Side-chain substitutions in a minibinder against a bacterial molybdate transport system regulatory protein

The site on this bacterial molybdate transport system regulatory protein poses a problem of mixed chemistry. Charged side chains lie among aromatic rings, aliphatic groups and exposed backbone, so a binder must cover nonpolar surface while compensating any polar groups it removes from water.

Target sequence: MGKDRFTMRLHLWLEGDGGVVFGPGRAQLLAKVQECGSLRKAAEELGMSYRAAWGKIKKTEELIGKPLLEQSGTRKDGYSLTAFGRRLLESYTEWFRYVEKVSLEKARELFPWDIKPFE

Starting design, a three-helix minibinder of 68 residues: GKLTDEESTAIVARLDKLYSLWQKAVREKNVKDIRKYRDEYIKLAKFAYKNASPEWVAIFKGFVALFD

Structure prediction before any mutation:
């Protein structure tokens, strides 16, 4: 049974009229801001310019009508996630984890192959 | 013209490699390589999306969205 090894690939994002609303890239950016307390540092660690990182955040904020970042009270140029930003990141992370789990379980049930998650 | 299945498959393999190299650069804090591999990934993913045959459009859109 299952002589071949295959990798299940899953990309998951929300899209609106203006394009990507929220997906893995913006989730990664928010998680890094949460870790660093700084949008500038987060952008640097992910290999994008500060302007590009800010543009991505502002686009999502415009599309959903809620702020994702707020200035940190302990640092003049620091940022942290708003309550909504934290919930969005947590919700996306839980959603991806769940979809990945059920998709992998079903694929292994339906196909005769050894199927692994990507990464 | 639109990309062939063979070209599209090769591009996916290259995107996977670029993403892996980017992850390694991030773990190693190699700032120059972090930016280099991210830029190369984005350029290639967008090229593939723009030139995708119908069966590949959604796949390459997913690659573009990975860093968007």
């Amino acid at each position: 049974m299952g002589k071949d090894r295959f990798t299940m690939r899953l990309h998951l994002w929300l899209e609106g009229d203006g394009g990507v609303v929220f997906g893995p890239g913006r989730a990664q950016l928010l998680a890094k801001v949460q870790e660093c307390g700084s949008l500038r540092k987060a952008a640097e660690e992910l290999g994008m310019s500060y302007r590009a990182a800010w543009g991505k955040i502002k686009k999502t904020e415009e599309l959903i009508g809620k702020p994702l970042l707020e200035q940190s009270g302990t640092r003049k140029d620091g940022y942290s996630l708003t309550a909504f930003g934290r919930r969005l990141l947590e919700s996306y992370t839980e959603w991806f984890r769940y979809v990945e789990k059920v998709s992998l379980e079903k694929a292994r049930e339906l196909f005769p192959w050894d199927i692994k998650p990507f990464e | 013209g639109k990309l062939t299945d063979e070209e599209s498959t090769a591009i996916v393999a290259r995107l996977d490699k670029l993403y892996s190299l980017w992850q390694k650069a991030v773990r190693e804090k190699n700032v120059k390589d972090i930016r280099k591999y991210r830029d190369e990934y984005i350029k290639l993913a967008k090229f593939a999306y723009k030139n995708a045959s119908p069966e590949w459009v959604a796949i390459f859109k997913g690659f573009v969205a990975l860093f968007d």

All structures were modelled, and every outcome is a prediction drawn from them rather than a measurement. Each variant was made from, and compared with, the best design up to that point, here called the parent sequence.

1. R35K and R38V, both in binder helix 2, together left computed binding about the same and were not kept. Valine still lay against target G47 but lost the arginine's contact with M48 and its hydrogen bond to the L46 backbone, while position 35 stayed peripheral. A new hydrogen bond from the backbone of binder F67 to target K56 may have offset these losses.

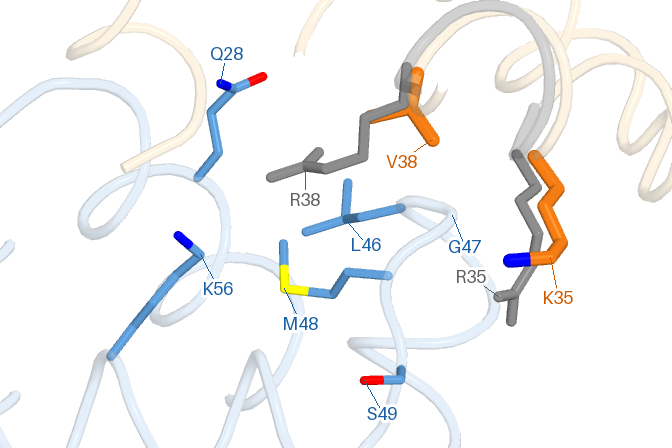
R35K and R38V near target L46, G47, M48 and S49, with old side chains in gray, new ones in orange and target residues in blue. These views use one predicted model apiece and draw its polar contacts as dashes; a bond that most other predictions lack is treated as absent in the text.

2. A65V, in helix 3, outperformed the parent sequence in silico and was carried forward. Alanine had reached only target W13, whereas valine also met P24 and formed a main-chain hydrogen bond with G25. The branched side chain probably filled the space between the two rings better, outweighing a lost contact between binder D68 and target V20.

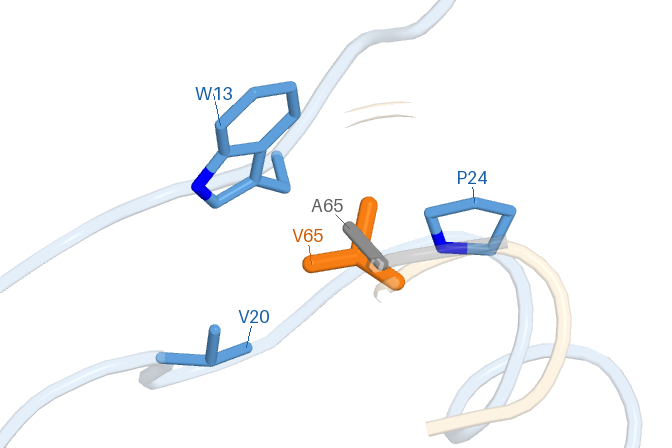
A65V with target W13, V20 and P24.

3. With D68Y, at the binder's C terminus, computed binding went down. Tyrosine kept backbone hydrogen bonding to target R26 and rested against K56, but the aspartate's salt bridges to both were gone. A neutral ring was apparently a poor exchange for a carboxylate beside these basic residues.

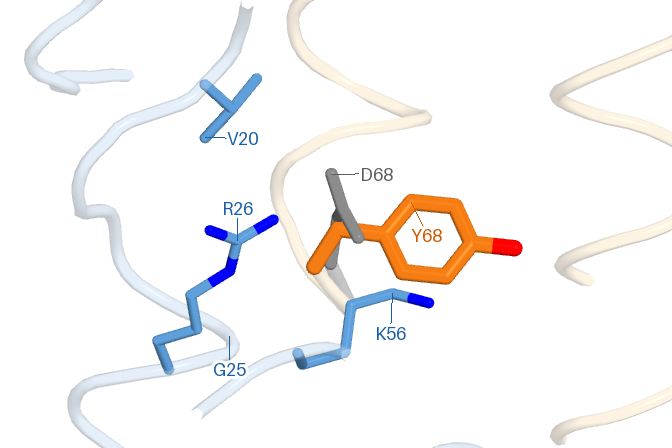
D68Y with target V20, G25, R26 and K56.

4. A58L, in helix 3, had no appreciable predicted effect, and the parent sequence stood. Leucine, like alanine, only grazed target W13, suggesting that this position was too remote for added bulk to matter.

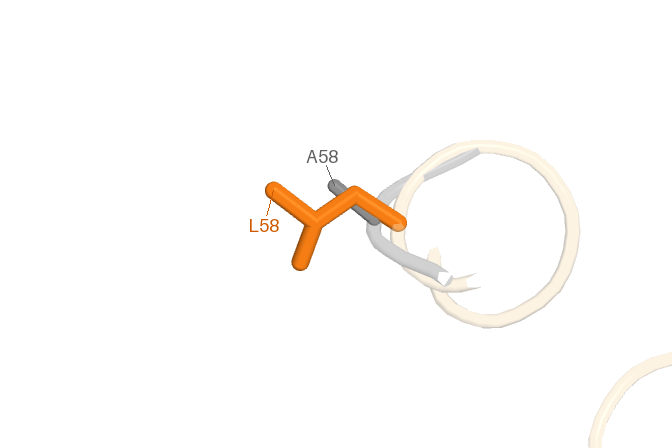
A58L, with no target residue near enough to be drawn.

5. K61R combined with V65A underperformed in silico. Arginine reproduced the lysine's packing against target W13 and its salt bridge to E15, while alanine gave up the contact with target P24 and the backbone bond to G25. Undoing variant 2 was the likely cause, although K61R was not examined alone.

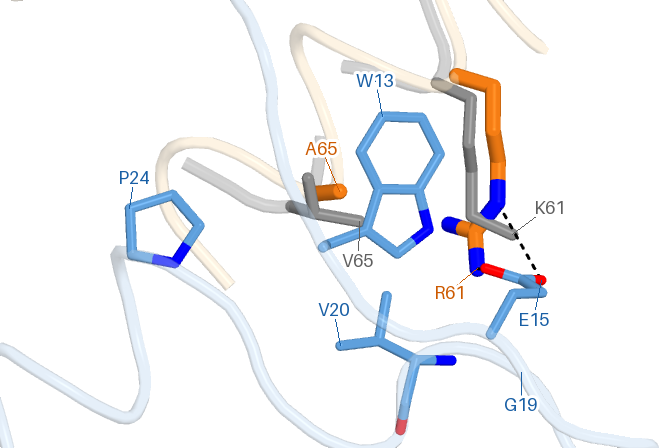
K61R and V65A with target W13, E15, V20 and P24.

6. After V12I, in helix 1, computed binding was essentially unchanged, so valine stayed. Both side chains merely brushed target R9, and the extra carbon found no new partner.

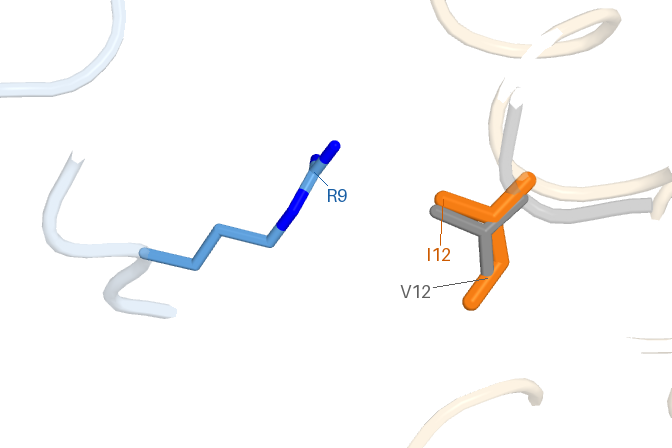
V12I beside target R9.

7. R35S performed on a par with the parent sequence in silico and was not adopted. Arginine had leaned on target G47, which serine scarcely reached, so that contact seemed to contribute little.

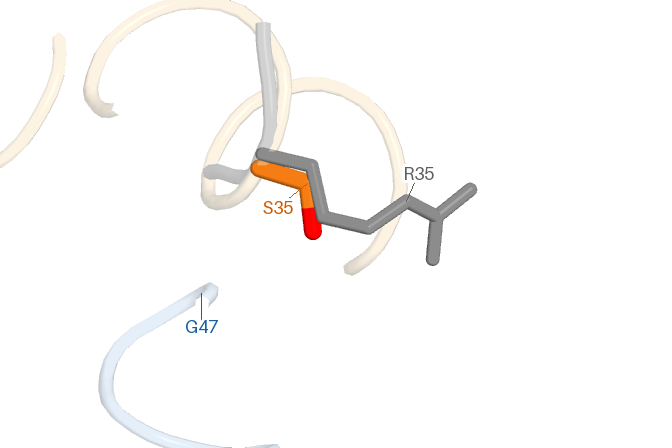
R35S beside target G47.

8. For L66W, in helix 3, the predicted effect was neutral, and leucine was retained. Tryptophan preserved the contact with target P24 and the backbone bond to G25, and extended to H11 and F96. Binder R38 also gained packing against target L46, but binder D68 lost its backbone bond to target R26. Gains and losses may have cancelled.

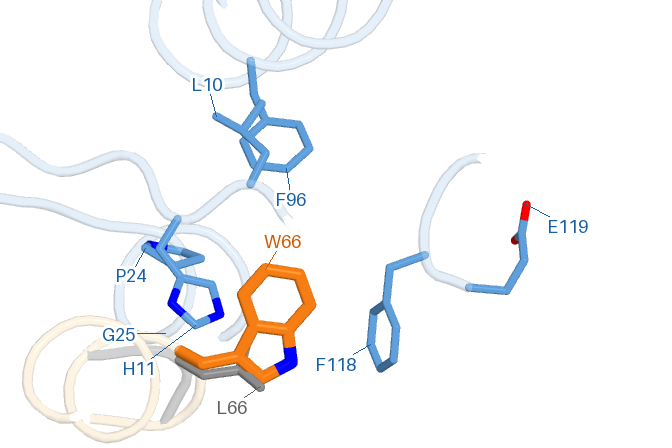
L66W with target H11, P24, G25 and F96.

9. When L66M and F67M were introduced together, the modelled interface improved, and both entered the parent sequence. Binder M66 lay against target H11 as well as P24, without leucine's backbone bond to G25, while position 67 remained marginal. Elsewhere, binder Y19 gained a hydrogen bond to target Q28, and the backbone of binder G62 lost one to target H11. The flexible methionines may have let the helix end settle differently, but neither can be credited separately.

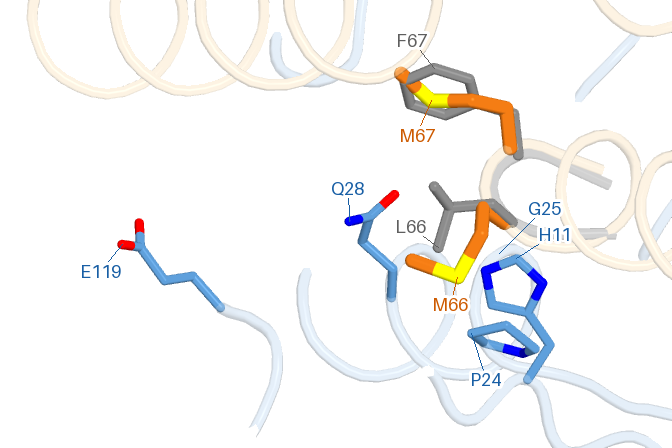
L66M and F67M with target H11, P24, G25 and Q28.

10. D16F, in helix 1, had a negative predicted effect. Aspartate had formed a salt bridge with target R9 and touched F118, whereas phenylalanine only rested against R9. Depriving that arginine of a polar partner probably cost more than was regained through a backbone bond between binder M66 and target G25.

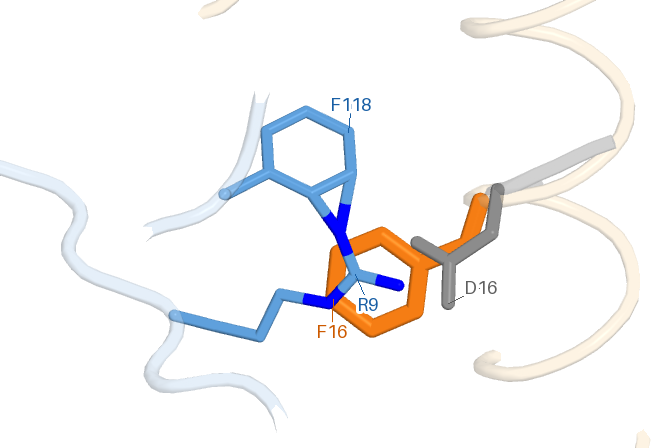
D16F with target R9 and F118.

11. With G62W, in helix 3, the modelled interface deteriorated sharply. Glycine had only skimmed target H11 and W13, while tryptophan pressed against R9, L10, H11 and F118 and hydrogen-bonded to H11. However, binder Y19, F63 and V65 lost their respective contacts with target Q28, H11 and P24. The indole probably wedged apart surfaces that glycine had allowed to approach.

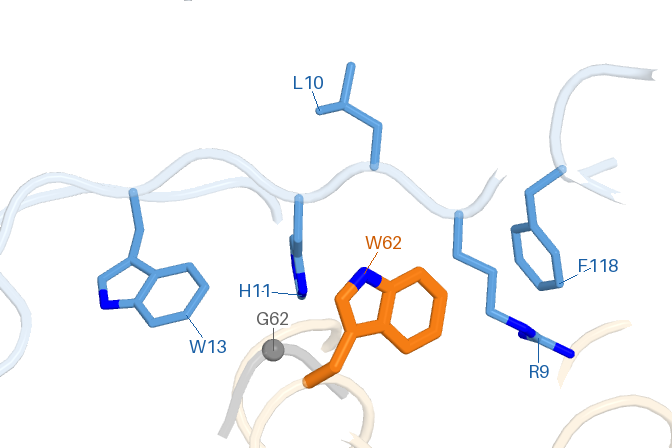
G62W with target R9, L10, H11, W13 and F118.

12. F63Q, in helix 3, underperformed the parent sequence in silico. Both residues packed against target H11, so the contacts alone did not explain the result. A flat, nonpolar ring may suit the histidine better than an amide, which is costly to desolvate.

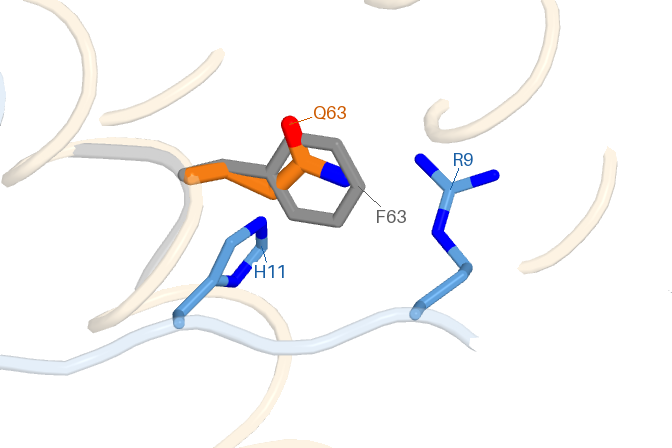
F63Q with target R9 and H11.

13. Following I34A, in helix 2, computed binding went up, and this variant became the parent sequence. Alanine largely withdrew from target L46 and G47, which isoleucine had covered. Binder V26 now packed against target L46 and binder K29 formed a salt bridge with target E45, although binder V65 lost contact with target V20. Removing bulk plausibly let the neighbouring residues move closer.

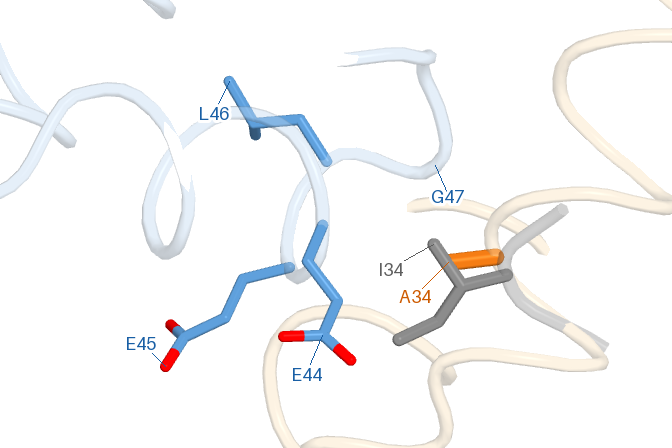
I34A with target E44, E45, L46 and G47.

14. Pairing W22Q, in helix 1, with F63W had a negative predicted effect. Glutamine kept the hydrogen bond to the target L46 backbone but lost the indole's packing against Q28 and L46, while binder W63 reached target R9 as well as H11. Binder Q23 replaced Y19 as the hydrogen-bond partner of target Q28. Reduced packing at position 22 is a plausible cause, but the two substitutions were not separated.

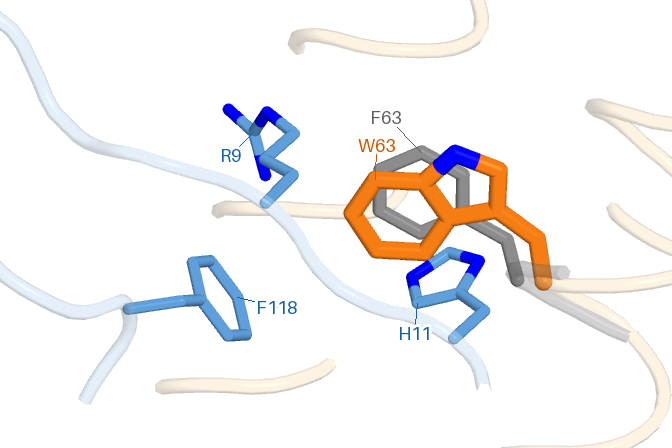
F63W with target R9, H11 and F118.

15. F63D sent computed binding down. Aspartate traded packing against target H11 for a salt bridge with R9, and the backbone bond to target G25 passed from binder V65 to M66. Read alongside F63Q, this suggested that a phenyl ring served better here than a polar group, even one of complementary charge.

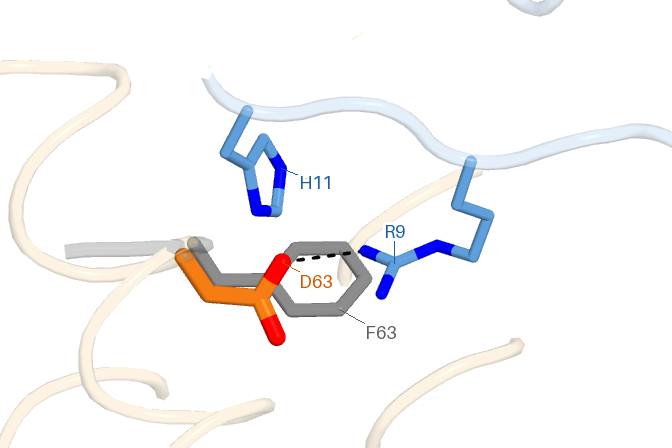
F63D with target R9 and H11.

16. With R38K, the modelled interface deteriorated. Lysine still lay along target G47 and M48 but lacked the guanidinium's hydrogen bond to the L46 backbone. That loss may have mattered, although variant 1 shed the same bond without penalty, so its value probably depended on the surrounding sequence or on compensating contacts.

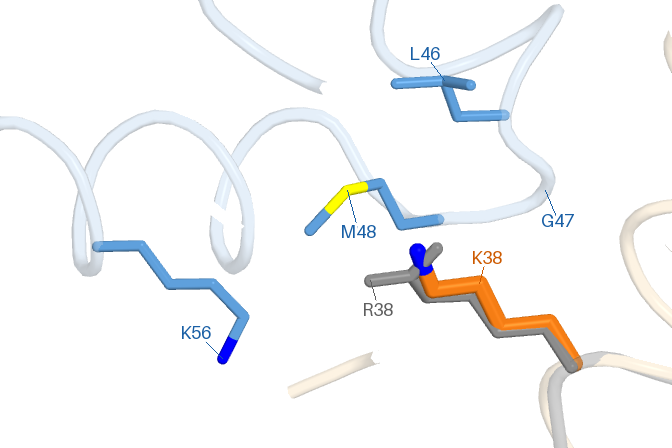
R38K with target L46, G47, M48 and K56.

17. M66Q left computed binding roughly level, and methionine was kept. Glutamine held on to target P24, gave up contacts with H11 and Q28, and took over the backbone bond to target G25 from binder V65. As with L66W, the position appeared tolerant when contact with target P24 was maintained.

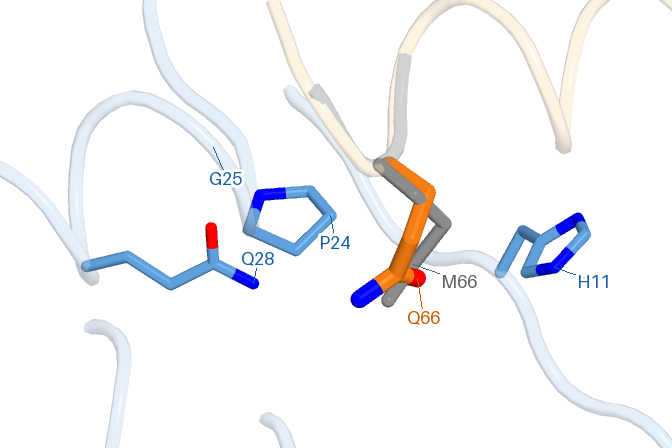
M66Q with target H11, P24, G25 and Q28.

18. M67Q and D68L together underperformed in silico. Position 67 stayed at the fringe, while leucine made backbone bonds to target G25 and R26 but could not replace the salt bridges to R26 and K56. Binder R38 also lost its bond to target L46 and lay near the like charge of target K56. Removal of the aspartate was the likely cause, given D68Y, though M67Q may have contributed.

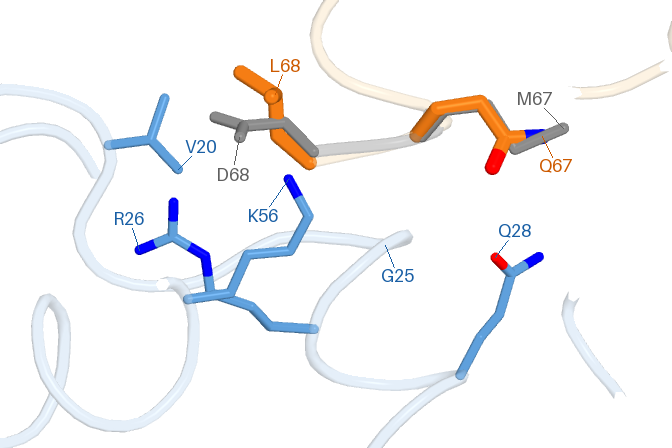
M67Q and D68L with target G25, R26, Q28 and K56.

19. D16S made little difference to computed binding and was not carried forward. Serine replaced the salt bridge to target R9 with a hydrogen bond and still touched F118. Binder F63 gained contact with target R9, while binder V65 lost its backbone bond to target G25. Set against D16F, this implied that a small polar partner for the arginine sufficed, even without charge.

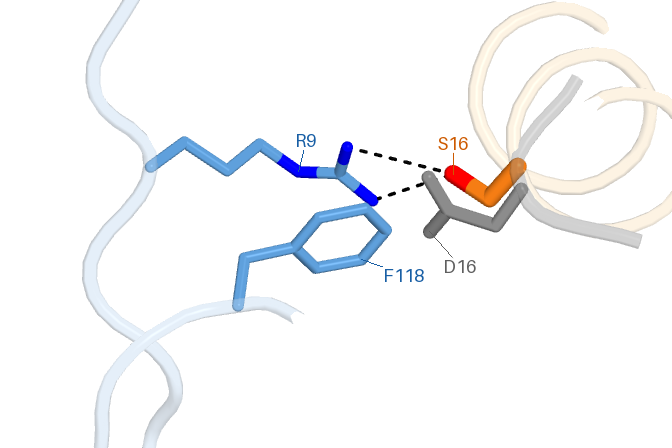
D16S with target R9 and F118.

The best design overall was variant 13, which carried I34A, A65V, L66M and F67M. It outperformed the starting design in silico by a wide margin, and its interface was predicted with confidence.

Final sequence: GKLTDEESTAIVARLDKLYSLWQKAVREKNVKDARKYRDEYIKLAKFAYKNASPEWVAIFKGFVVMMD

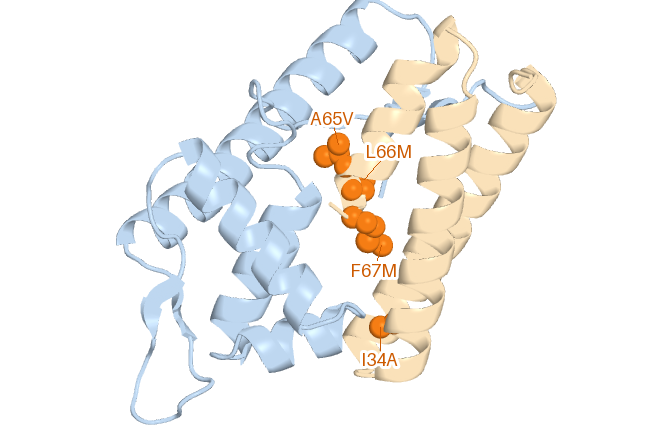
The whole final complex, with the target in pale blue, the binder in pale orange and side chains that differ from the start as orange spheres.

Along binder helix 3, the predictions favor nonpolar side chains of fitting size: phenylalanine at 63 against target H11, and valine at 65 against target W13 and P24. Methionines at 66 and 67 were favored as a pair, although position 66 accepted other chemistry. Around this patch, the models prefer aspartate at 68 for target R26 and K56, and a small polar residue at 16 for target R9. Binder K61 paired with target E15, but the need for its charge was not tested.

Around target L46, G47 and M48, the predictions favor a small residue at binder position 34, arginine at 38 in the final context and, less certainly, tryptophan at 22. They argue against glutamine or aspartate at 63, phenylalanine at 16, an uncharged side chain at 68 and, most strongly, a bulky replacement for glycine at 62.